Single and grouped edits to a three-helix minibinder against a DUF192 domain-containing protein

The target is a DUF192 domain-containing protein from a Chloroflexota bacterium, and the binder is a 63-residue minibinder. Every structure and every change in binding described here was computed; nothing was measured at the bench.

Target sequence: MHTGKLQRQGAPEPLLTQVSWCDRFFCKLAGLMFRVRLDDGEGLMFVYPTATRANATIHMMFMFMSIATIWMDDDFKVVDKAHAKPWRLAYAPSQPARYVLETHPSLLDQIEIGDQLEFIPS
Starting binder sequence: DPDMAEFLVYLAEGIENKDVELLDEAEALLEEMAEEHGDSIDDEDREFIERMREMVRILKAQI

Predicted complex (target, then binder):
């Protein structure tokens, strides 16, 4: 998987520095399964061909840590967020999403619905 | 994805209930998904699939 940075559009500092770009089936199935921690600045971005609610539903099976889940539309605008807990089968967005970010729970306090973000490939 | 959800449920229930038939179902679904998506499997995906195969094999041996 290639990586990049996530930041607010036009911001001088990134929110996350090591976001993995996941656009394949098995990387989405794997997710962060069996992880007990994330590295500083780490995230995992699920990428779908189109914005839907169904495809953007995530699983938390075999997870050993809580994560922030951030749902974004085609433009990387935040449409929903959740604190996803281990061993729950599904968290779904309230609006269609094309991108789903999984990262540190602390990001939940730094991101609001409606925020415009951007991904900068490394 | 319905196949992802079904795989995860069979795997989790197979482990919790020590149920070889559910573990067999999970393994069969893993192989079916690997076949269906074979054109988009990279080395990291292959490693994940192999780890999942090995986990199921070990769990069945412990039952």
């Amino acid at each position: 998987m290639h990586t990049g940075k996530l930041q607010r559009q036009g911001a001088p500092e990134p929110l996350l520095t090591q976001v993995s770009w996941c656009d394949r089936f098995f990387c989405k199935l794997a997710g962060l399964m069996f992880r007990v921690r994330l590295d500083d600045g780490e995230g995992l971005m699920f990428v779908y061909p189109t914005a839907t609610r169904a495809n953007a539903t995530i699983h938390m099976m075999f997870m050993f840590m809580s994560i922030a889940t951030i749902w974004m539309d085609d433009d990387f605008k935040v449409v929903d967020k959740a604190h996803a807990k281990p061993w729950r089968l599904a968290y779904a967005p309230s609006q269609p999403a094309r991108y789903v970010l999984e990262t540190h729970p602390s990001l939940l306090d730094q991101i609001e619905i409606g925020d415009q973000l951007e991904f900068i490939p490394s | 994805d319905p196949d992802m959800a079904e795989f995860l449920v069979y795997l989790a229930e197979g482990i919790e209930n020590k149920d070889v038939e559910l573990l067999d179902e999970a393994e069969a679904l893993l192989e079916e998904m690997a076949e269906e998506h074979g054109d988009s499997i990279d080395d990291e995906d292959r490693e994940f699939i192999e780890r999942m195969r090995e986990m199921v094999r070990i769990l069945k041996a412990q039952i």

The starting design was modelled as three helices lying across a largely greasy surface. From binder helix 1, Met4, Phe7 and Leu8 reached target Leu29, while Leu8, Leu11, Ala12 and Ile15 met target Phe62. Binder helix 2 placed Met33, Ala34 and His37 near target Phe25 and Phe26. On helix 3, Phe48 sat among target Phe26, Leu29, Ala30 and Met33, and Met52 and Met55 touched target Phe34. The main charged feature was target Arg24, which formed salt bridges with binder Asp42 and Asp45. Each candidate below was compared with the incumbent, the best design so far.

1. The first candidate carried one edit, p.Ser40Leu, near the end of binder helix 2. It was disfavored by the calculation, and the incumbent stayed. Ser40 had only grazed target Arg24; Leu40 hydrogen-bonded to Arg24 through its own backbone. Elsewhere, Glu44 lost its hydrogen bond to the target Met1 backbone and Phe48 lost Phe26. A likely reason is that a greasy side chain offers nothing to a positively charged neighbor.

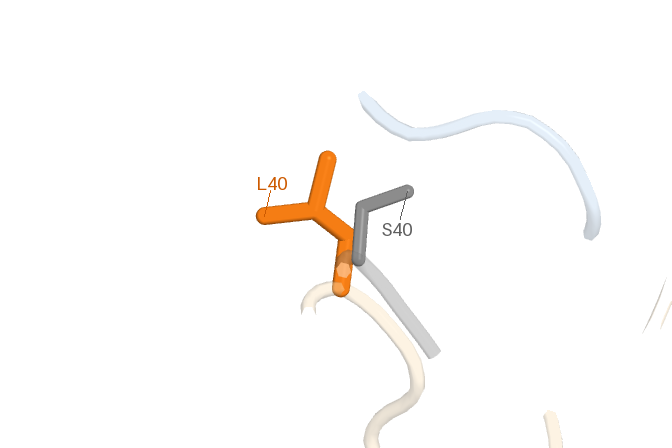
Close-up of p.Ser40Leu, with the old side chain in gray and the new one in orange; target residues would be blue, but none is close enough to be drawn. In every panel, a dashed line is a polar contact in that particular model; the text counts only contacts that most of the models share.

2. The next edit was p.Asp45Ala, on binder helix 3. It was predicted to be severely damaging, so the incumbent was kept. Asp45 had formed a salt bridge with target Arg24, touched Phe26 and hydrogen-bonded to the Cys27 backbone. The variant could not be placed reliably on the target. Alanine has neither charge nor polar group, which probably left Arg24 without a key partner.

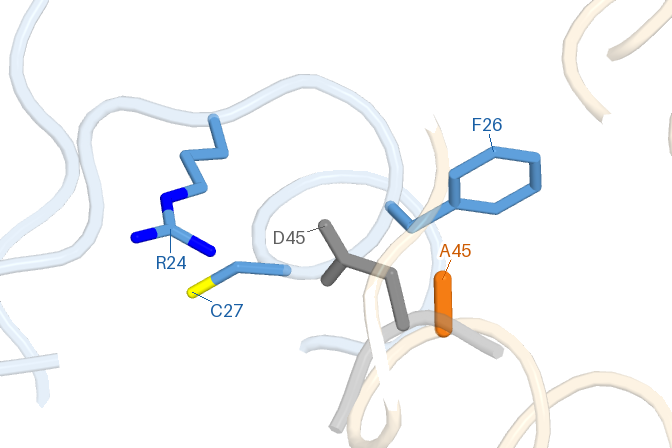
Close-up of p.Asp45Ala, with target Arg24, Phe26 and Cys27.

3. This candidate combined p.Ala12Ser, p.Glu44Tyr and p.Phe48Leu. Predicted affinity decreased sharply, and the incumbent remained. Before the edits, Ala12 touched target Phe62, Glu44 hydrogen-bonded to the Met1 backbone, and Phe48 filled the space between Phe26, Leu29, Ala30 and Met33. No dependable pose emerged afterwards. The smaller, non-aromatic Leu48 may have filled that space poorly, but the three edits cannot be separated.

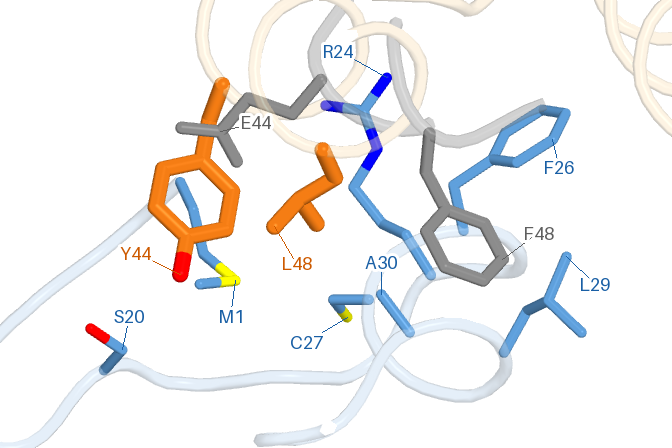
Close-up of p.Phe48Leu and p.Glu44Tyr, with target Met1, Arg24, Phe26, Cys27, Leu29 and Ala30 among the residues drawn.

4. Here p.Met4Gln, p.Ile41Thr and p.Asp42Pro were made together. The set was strongly disfavored by the calculation and was not carried forward. Met4 had covered target Phe25, Lys28 and Leu29; Ile41, in the loop before helix 3, had touched Phe26; Asp42 had paired with Arg24. The modelled complex lost its defined arrangement. Removing the charge at position 42 may have contributed, though the trial does not isolate it.

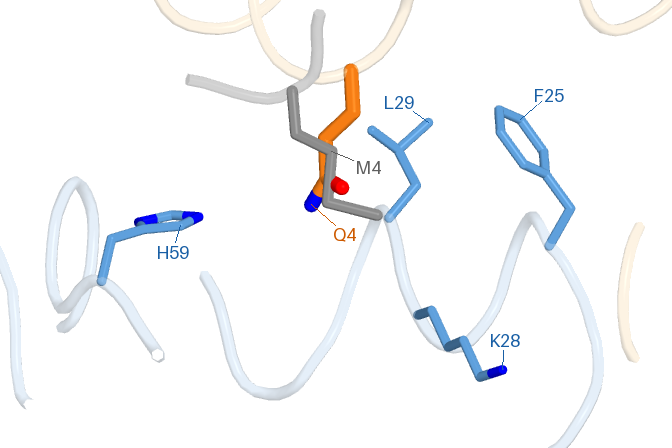
Close-up of p.Met4Gln, with target Phe25, Lys28, Leu29 and His59.

5. The edits were p.Leu8Met, p.Asp42Glu and p.Phe48Trp. Together they were predicted to be highly damaging, and the incumbent held. Leu8 had nestled among target Leu29, Met33, His59, Met61 and Phe62, Asp42 had paired with Arg24, and Phe48 had sat against its four greasy neighbors. The model gave no trustworthy placement. All three replacements kept the general character of the originals, so size may have been the problem, at one position or several.

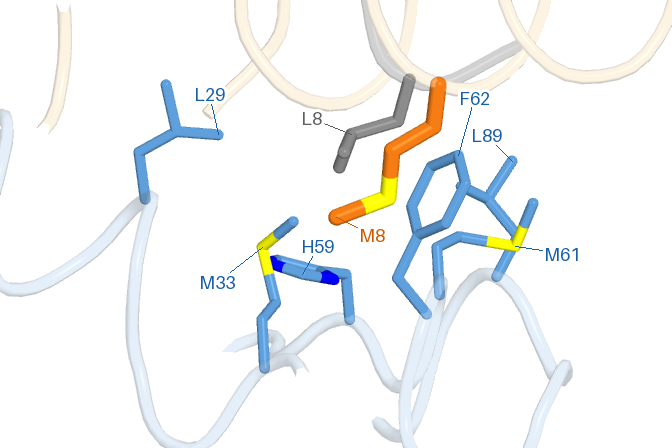
Close-up of p.Leu8Met, laid onto the earlier design's pose, with target Leu29, Met33, His59, Met61, Phe62 and Leu89.

6. This candidate joined p.Ile41Lys, p.Asp45Glu and p.Phe48Val. Predicted affinity fell steeply, leaving the incumbent in place. Ile41 and Asp45 had both touched target Phe26, Asp45 had also paired with Arg24, and Phe48 had covered Phe26, Leu29, Ala30 and Met33. The new contacts could not be resolved. One plausible cause is the much smaller Val48, but the lysine or the longer acid could equally be at fault.

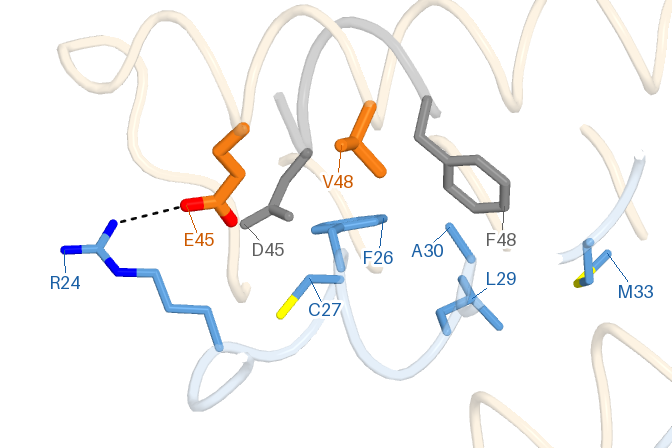
Close-up of p.Phe48Val and p.Asp45Glu, with target Arg24, Phe26, Cys27, Leu29, Ala30 and Met33.

7. A single edit followed on binder helix 2: p.Ala34Phe. It was strongly disfavored by the calculation, so the incumbent carried on. Ala34 had rested against target Phe26, and with phenylalanine in its place the binder no longer settled convincingly. The likeliest explanation is size: a small side chain fitted close to Phe26 where a bulky ring did not.

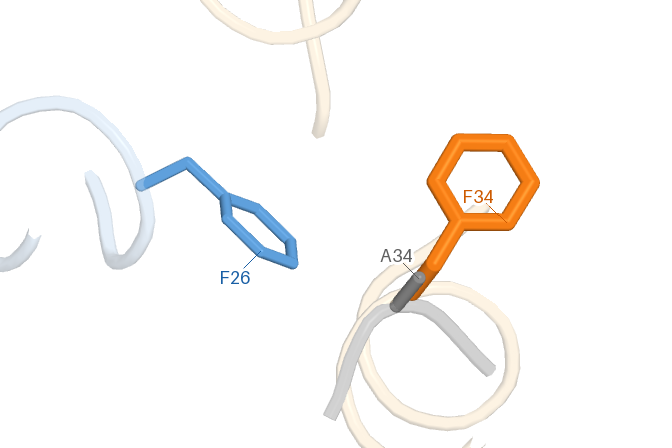
Close-up of p.Ala34Phe, with target Phe26.

8. Position 40 came up again, this time as p.Ser40Glu. The edit was predicted to be advantageous, and this candidate became the incumbent. Glu40 lay along target Arg24 and its side chain hydrogen-bonded to the Phe25 backbone. In exchange, Asp45 lost its hydrogen bond to the Cys27 backbone and Met55 lost Phe34. The gain probably reflects a negative charge beside the positive Arg24, which neither serine nor leucine supplied.

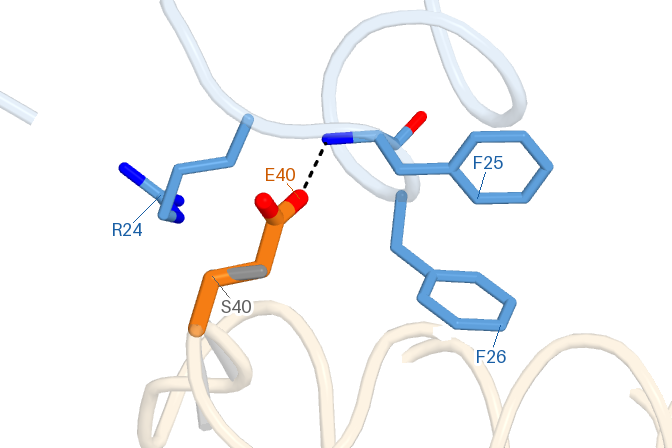
Close-up of p.Ser40Glu, with target Arg24, Phe25 and Phe26.

9. p.Ile41Thr was then tested alone, in the loop between binder helices 2 and 3. Predicted affinity increased, and the edit was carried forward. Ile41 had lain against target Phe26, whereas Thr41 made only slight contact; Met55 regained Phe34. The direct contacts do not account for the gain, although a smaller, more polar residue may simply suit this loop.

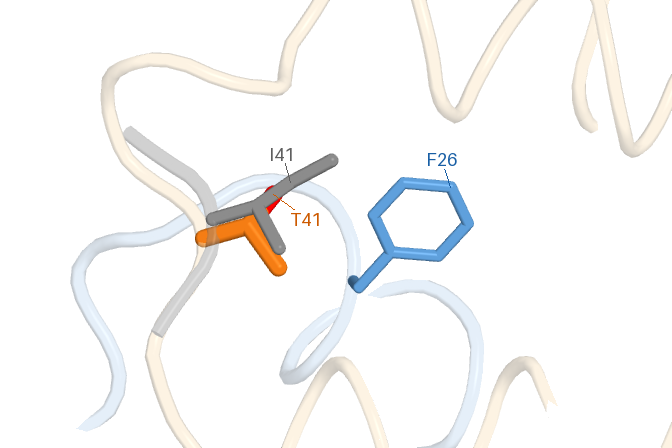
Close-up of p.Ile41Thr, with target Phe26.

10. On binder helix 2, the edit was p.His37Asn. It was predicted to be very damaging, and the incumbent was unchanged. His37 had touched target Phe25 and Phe26; Asn37 kept only Phe25. Asp1 also lost Phe25, and Glu40 lost both Arg24 and its hydrogen bond to the Phe25 backbone. Asparagine is smaller and has no ring, which may explain the weaker hold on the two phenylalanines.

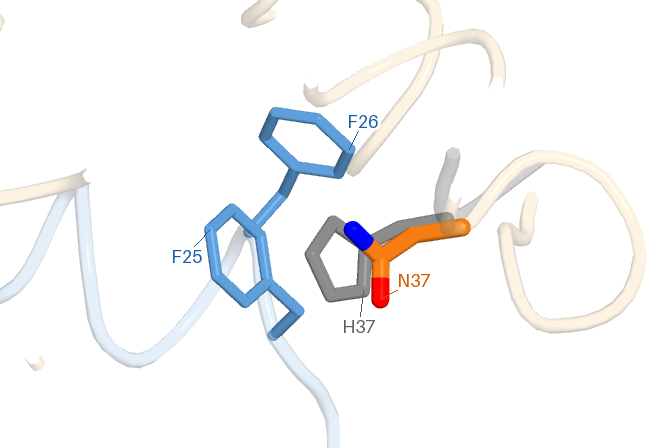
Close-up of p.His37Asn, with target Phe25 and Phe26.

11. Three edits came together: p.Met4Tyr, p.Met33Ile and p.Ile49Met. The combination was strongly disfavored by the calculation and was dropped. Met4 had covered target Phe25, Lys28 and Leu29, Met33 had bridged Phe25 and Phe26, and Ile49 had touched Phe26. The variant yielded no credible docked position. All three swaps changed side-chain shape in a greasy region, a possible cause that cannot be assigned to any one of them.

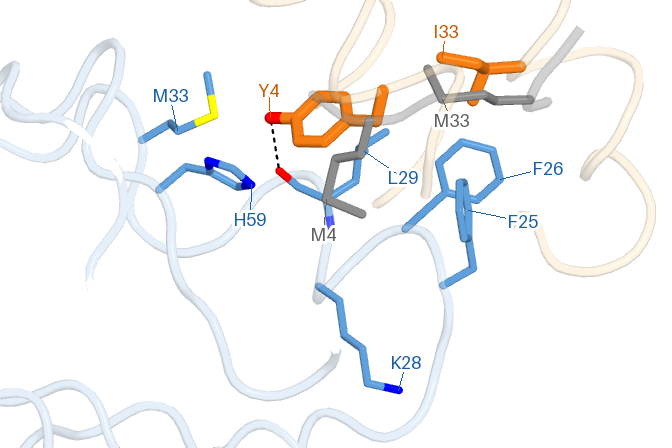
Close-up of p.Met4Tyr and p.Met33Ile, with target Phe25, Phe26, Lys28, Leu29, Met33 and His59.

12. The edit p.Val56Ile fell on binder helix 3. It was predicted to be tolerated, with essentially no change, and the incumbent was retained. Neither valine nor isoleucine held a lasting contact with the target. With two similar greasy side chains away from the interface, a neutral result is unsurprising.

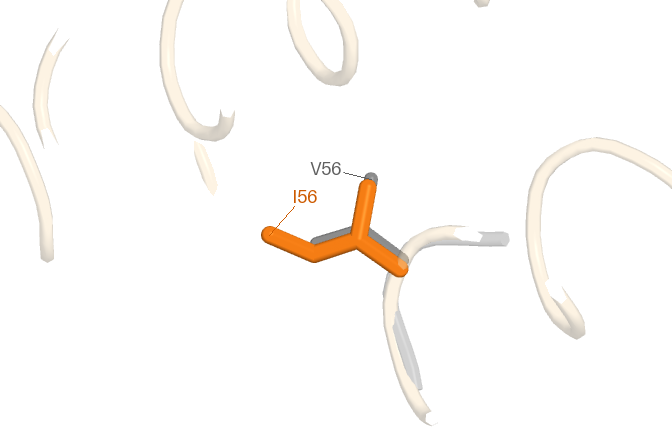
Close-up of p.Val56Ile, with no target residue close enough to be drawn.

13. p.Ile15Leu changed the end of the contact surface on binder helix 1. Predicted affinity decreased sharply, and the incumbent stood. Both side chains touched target Phe62, but other contacts moved: Leu8 lost Leu29, Ala34 lost Phe26 and Glu40 lost Arg24, while Glu44 and Phe48 gained Met1 and Phe48 also gained Cys27. The two residues are equal in size but differ in shape, which may have been enough to shift the binder.

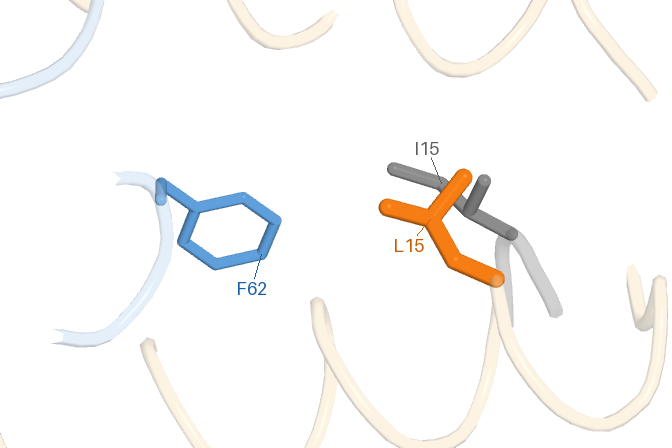
Close-up of p.Ile15Leu, with target Phe62.

14. This candidate brought together p.Leu8Lys, p.Glu40Trp and p.Asp45Ala. It was predicted to be severely damaging and was set aside. Leu8 had occupied its greasy pocket, while Glu40 and Asp45 had both engaged target Arg24. No firm interface was modelled afterwards. The set removed two negative charges near Arg24 and put a positive one among greasy residues; p.Asp45Ala had already failed alone in the starting design, so the other two edits remain unjudged.

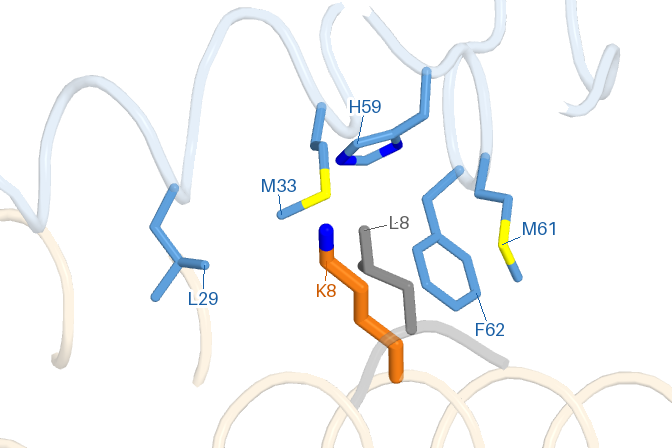
Close-up of p.Leu8Lys, with target Leu29, Met33, His59, Met61 and Phe62.

15. p.Gly38Ala was a small edit on binder helix 2. The calculation found it neutral, and the incumbent was left as it was. Neither residue made a steady contact with the target, so adding one methyl group there probably had little to act on.

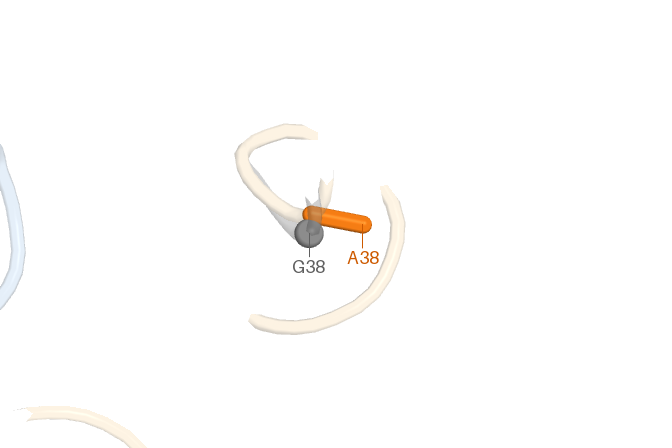
Close-up of p.Gly38Ala, with no target residue close enough to be drawn.

16. Next came p.Val9Leu, on binder helix 1. It was predicted to be tolerated, with affinity about level, so the incumbent was not replaced. Valine and leucine both rested against target Leu89. This contact appears to accept either greasy side chain.

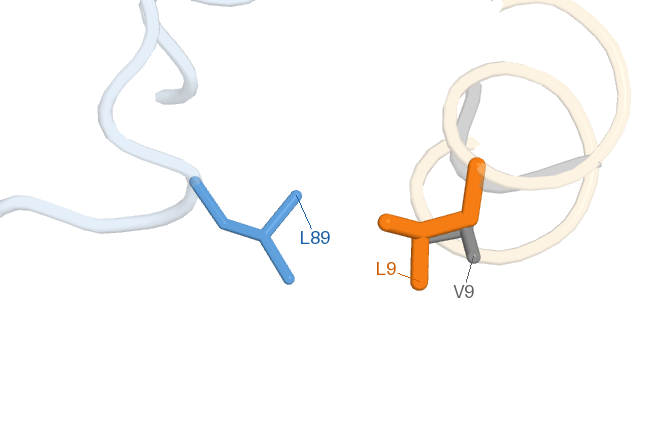
Close-up of p.Val9Leu, with target Leu89.

17. The edits p.Asp1Ser, p.Asp43Glu and p.Leu59Ala were made as a set. Together they were predicted to be advantageous, and the candidate became the incumbent. Asp1 had lain against target Phe25, while Ser1 only brushed it. Positions 43 and 59 had no steady target contact before or after, and Met55 gained Phe62. These contacts do not explain the gain clearly, and no single edit can be credited.

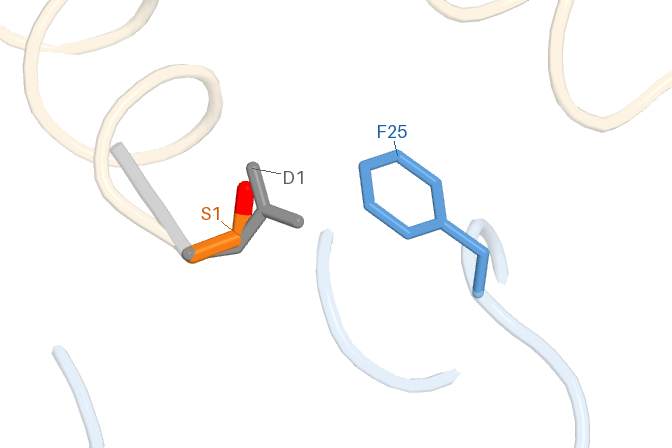
Close-up of p.Asp1Ser, with target Phe25.

18. Leu8 on binder helix 1 was edited alone, as p.Leu8Phe. It was strongly disfavored by the calculation, and the incumbent remained. Phe8 touched the same target residues as Leu8 had: Leu29, Met33, His59, Met61 and Phe62. Met52 even gained Met33. The contact pattern therefore does not show the cause, though a larger aromatic ring may have been a strained fit.

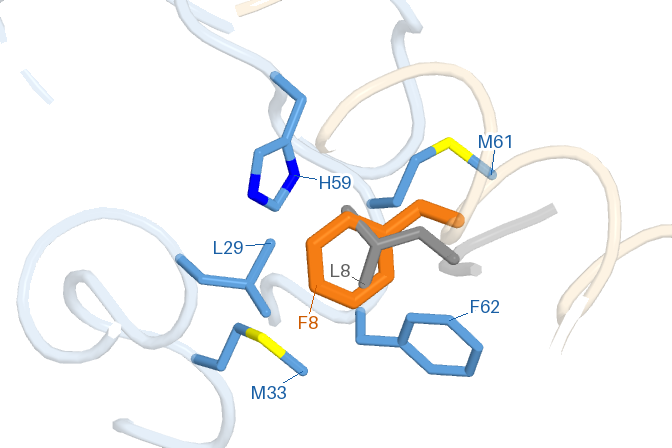
Close-up of p.Leu8Phe, with target Leu29, Met33, His59, Met61 and Phe62.

The best design was therefore the candidate from paragraph 17, carrying p.Ser40Glu, p.Ile41Thr, p.Asp1Ser, p.Asp43Glu and p.Leu59Ala. Its predicted affinity was much higher than that of the starting design.

Final binder sequence: SPDMAEFLVYLAEGIENKDVELLDEAEALLEEMAEEHGDETDEEDREFIERMREMVRIAKAQI

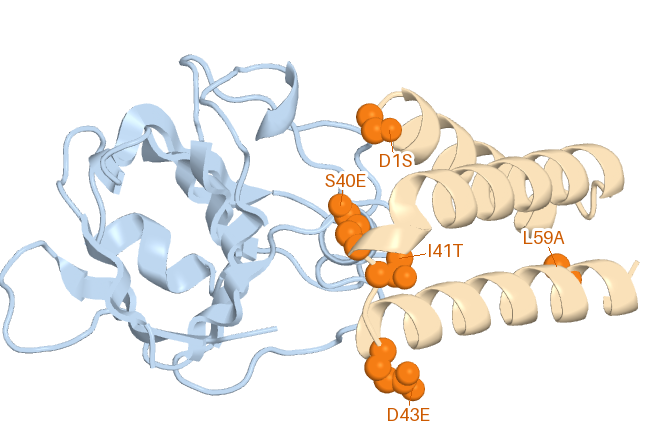
The whole final complex, with the target in pale blue, the binder in pale orange, and the side chains that differ from the start shown as orange spheres.

What does this target want from a binder? The predictions favor negative charge around target Arg24. Asp45 is the best-supported position, since alanine alone was very damaging there, and Glu40 improved on serine where leucine did worse. Asp42 also pairs with Arg24, but its replacements were tested only in groups.

Around target Phe25 and Phe26, the predictions favor keeping His37 and a small Ala34; asparagine and phenylalanine, respectively, were very damaging as single edits. Along helix 1, they favor leucine at position 8 and isoleucine at position 15. Phenylalanine at 8 and leucine at 15 fared badly even though the direct contacts survived, so a preserved contact list is no guarantee of a good fit.

Phe48 and Met4 look important from their contacts, but every replacement there came with other edits, so keeping them is a cautious choice. At position 41, threonine was favored over isoleucine, despite touching the target less. Positions 9, 38 and 56 accepted the modest changes tried.

The things to avoid are losing the acid at position 45, adding bulk at position 34, and assuming that a similar greasy residue will do at positions 8 or 15.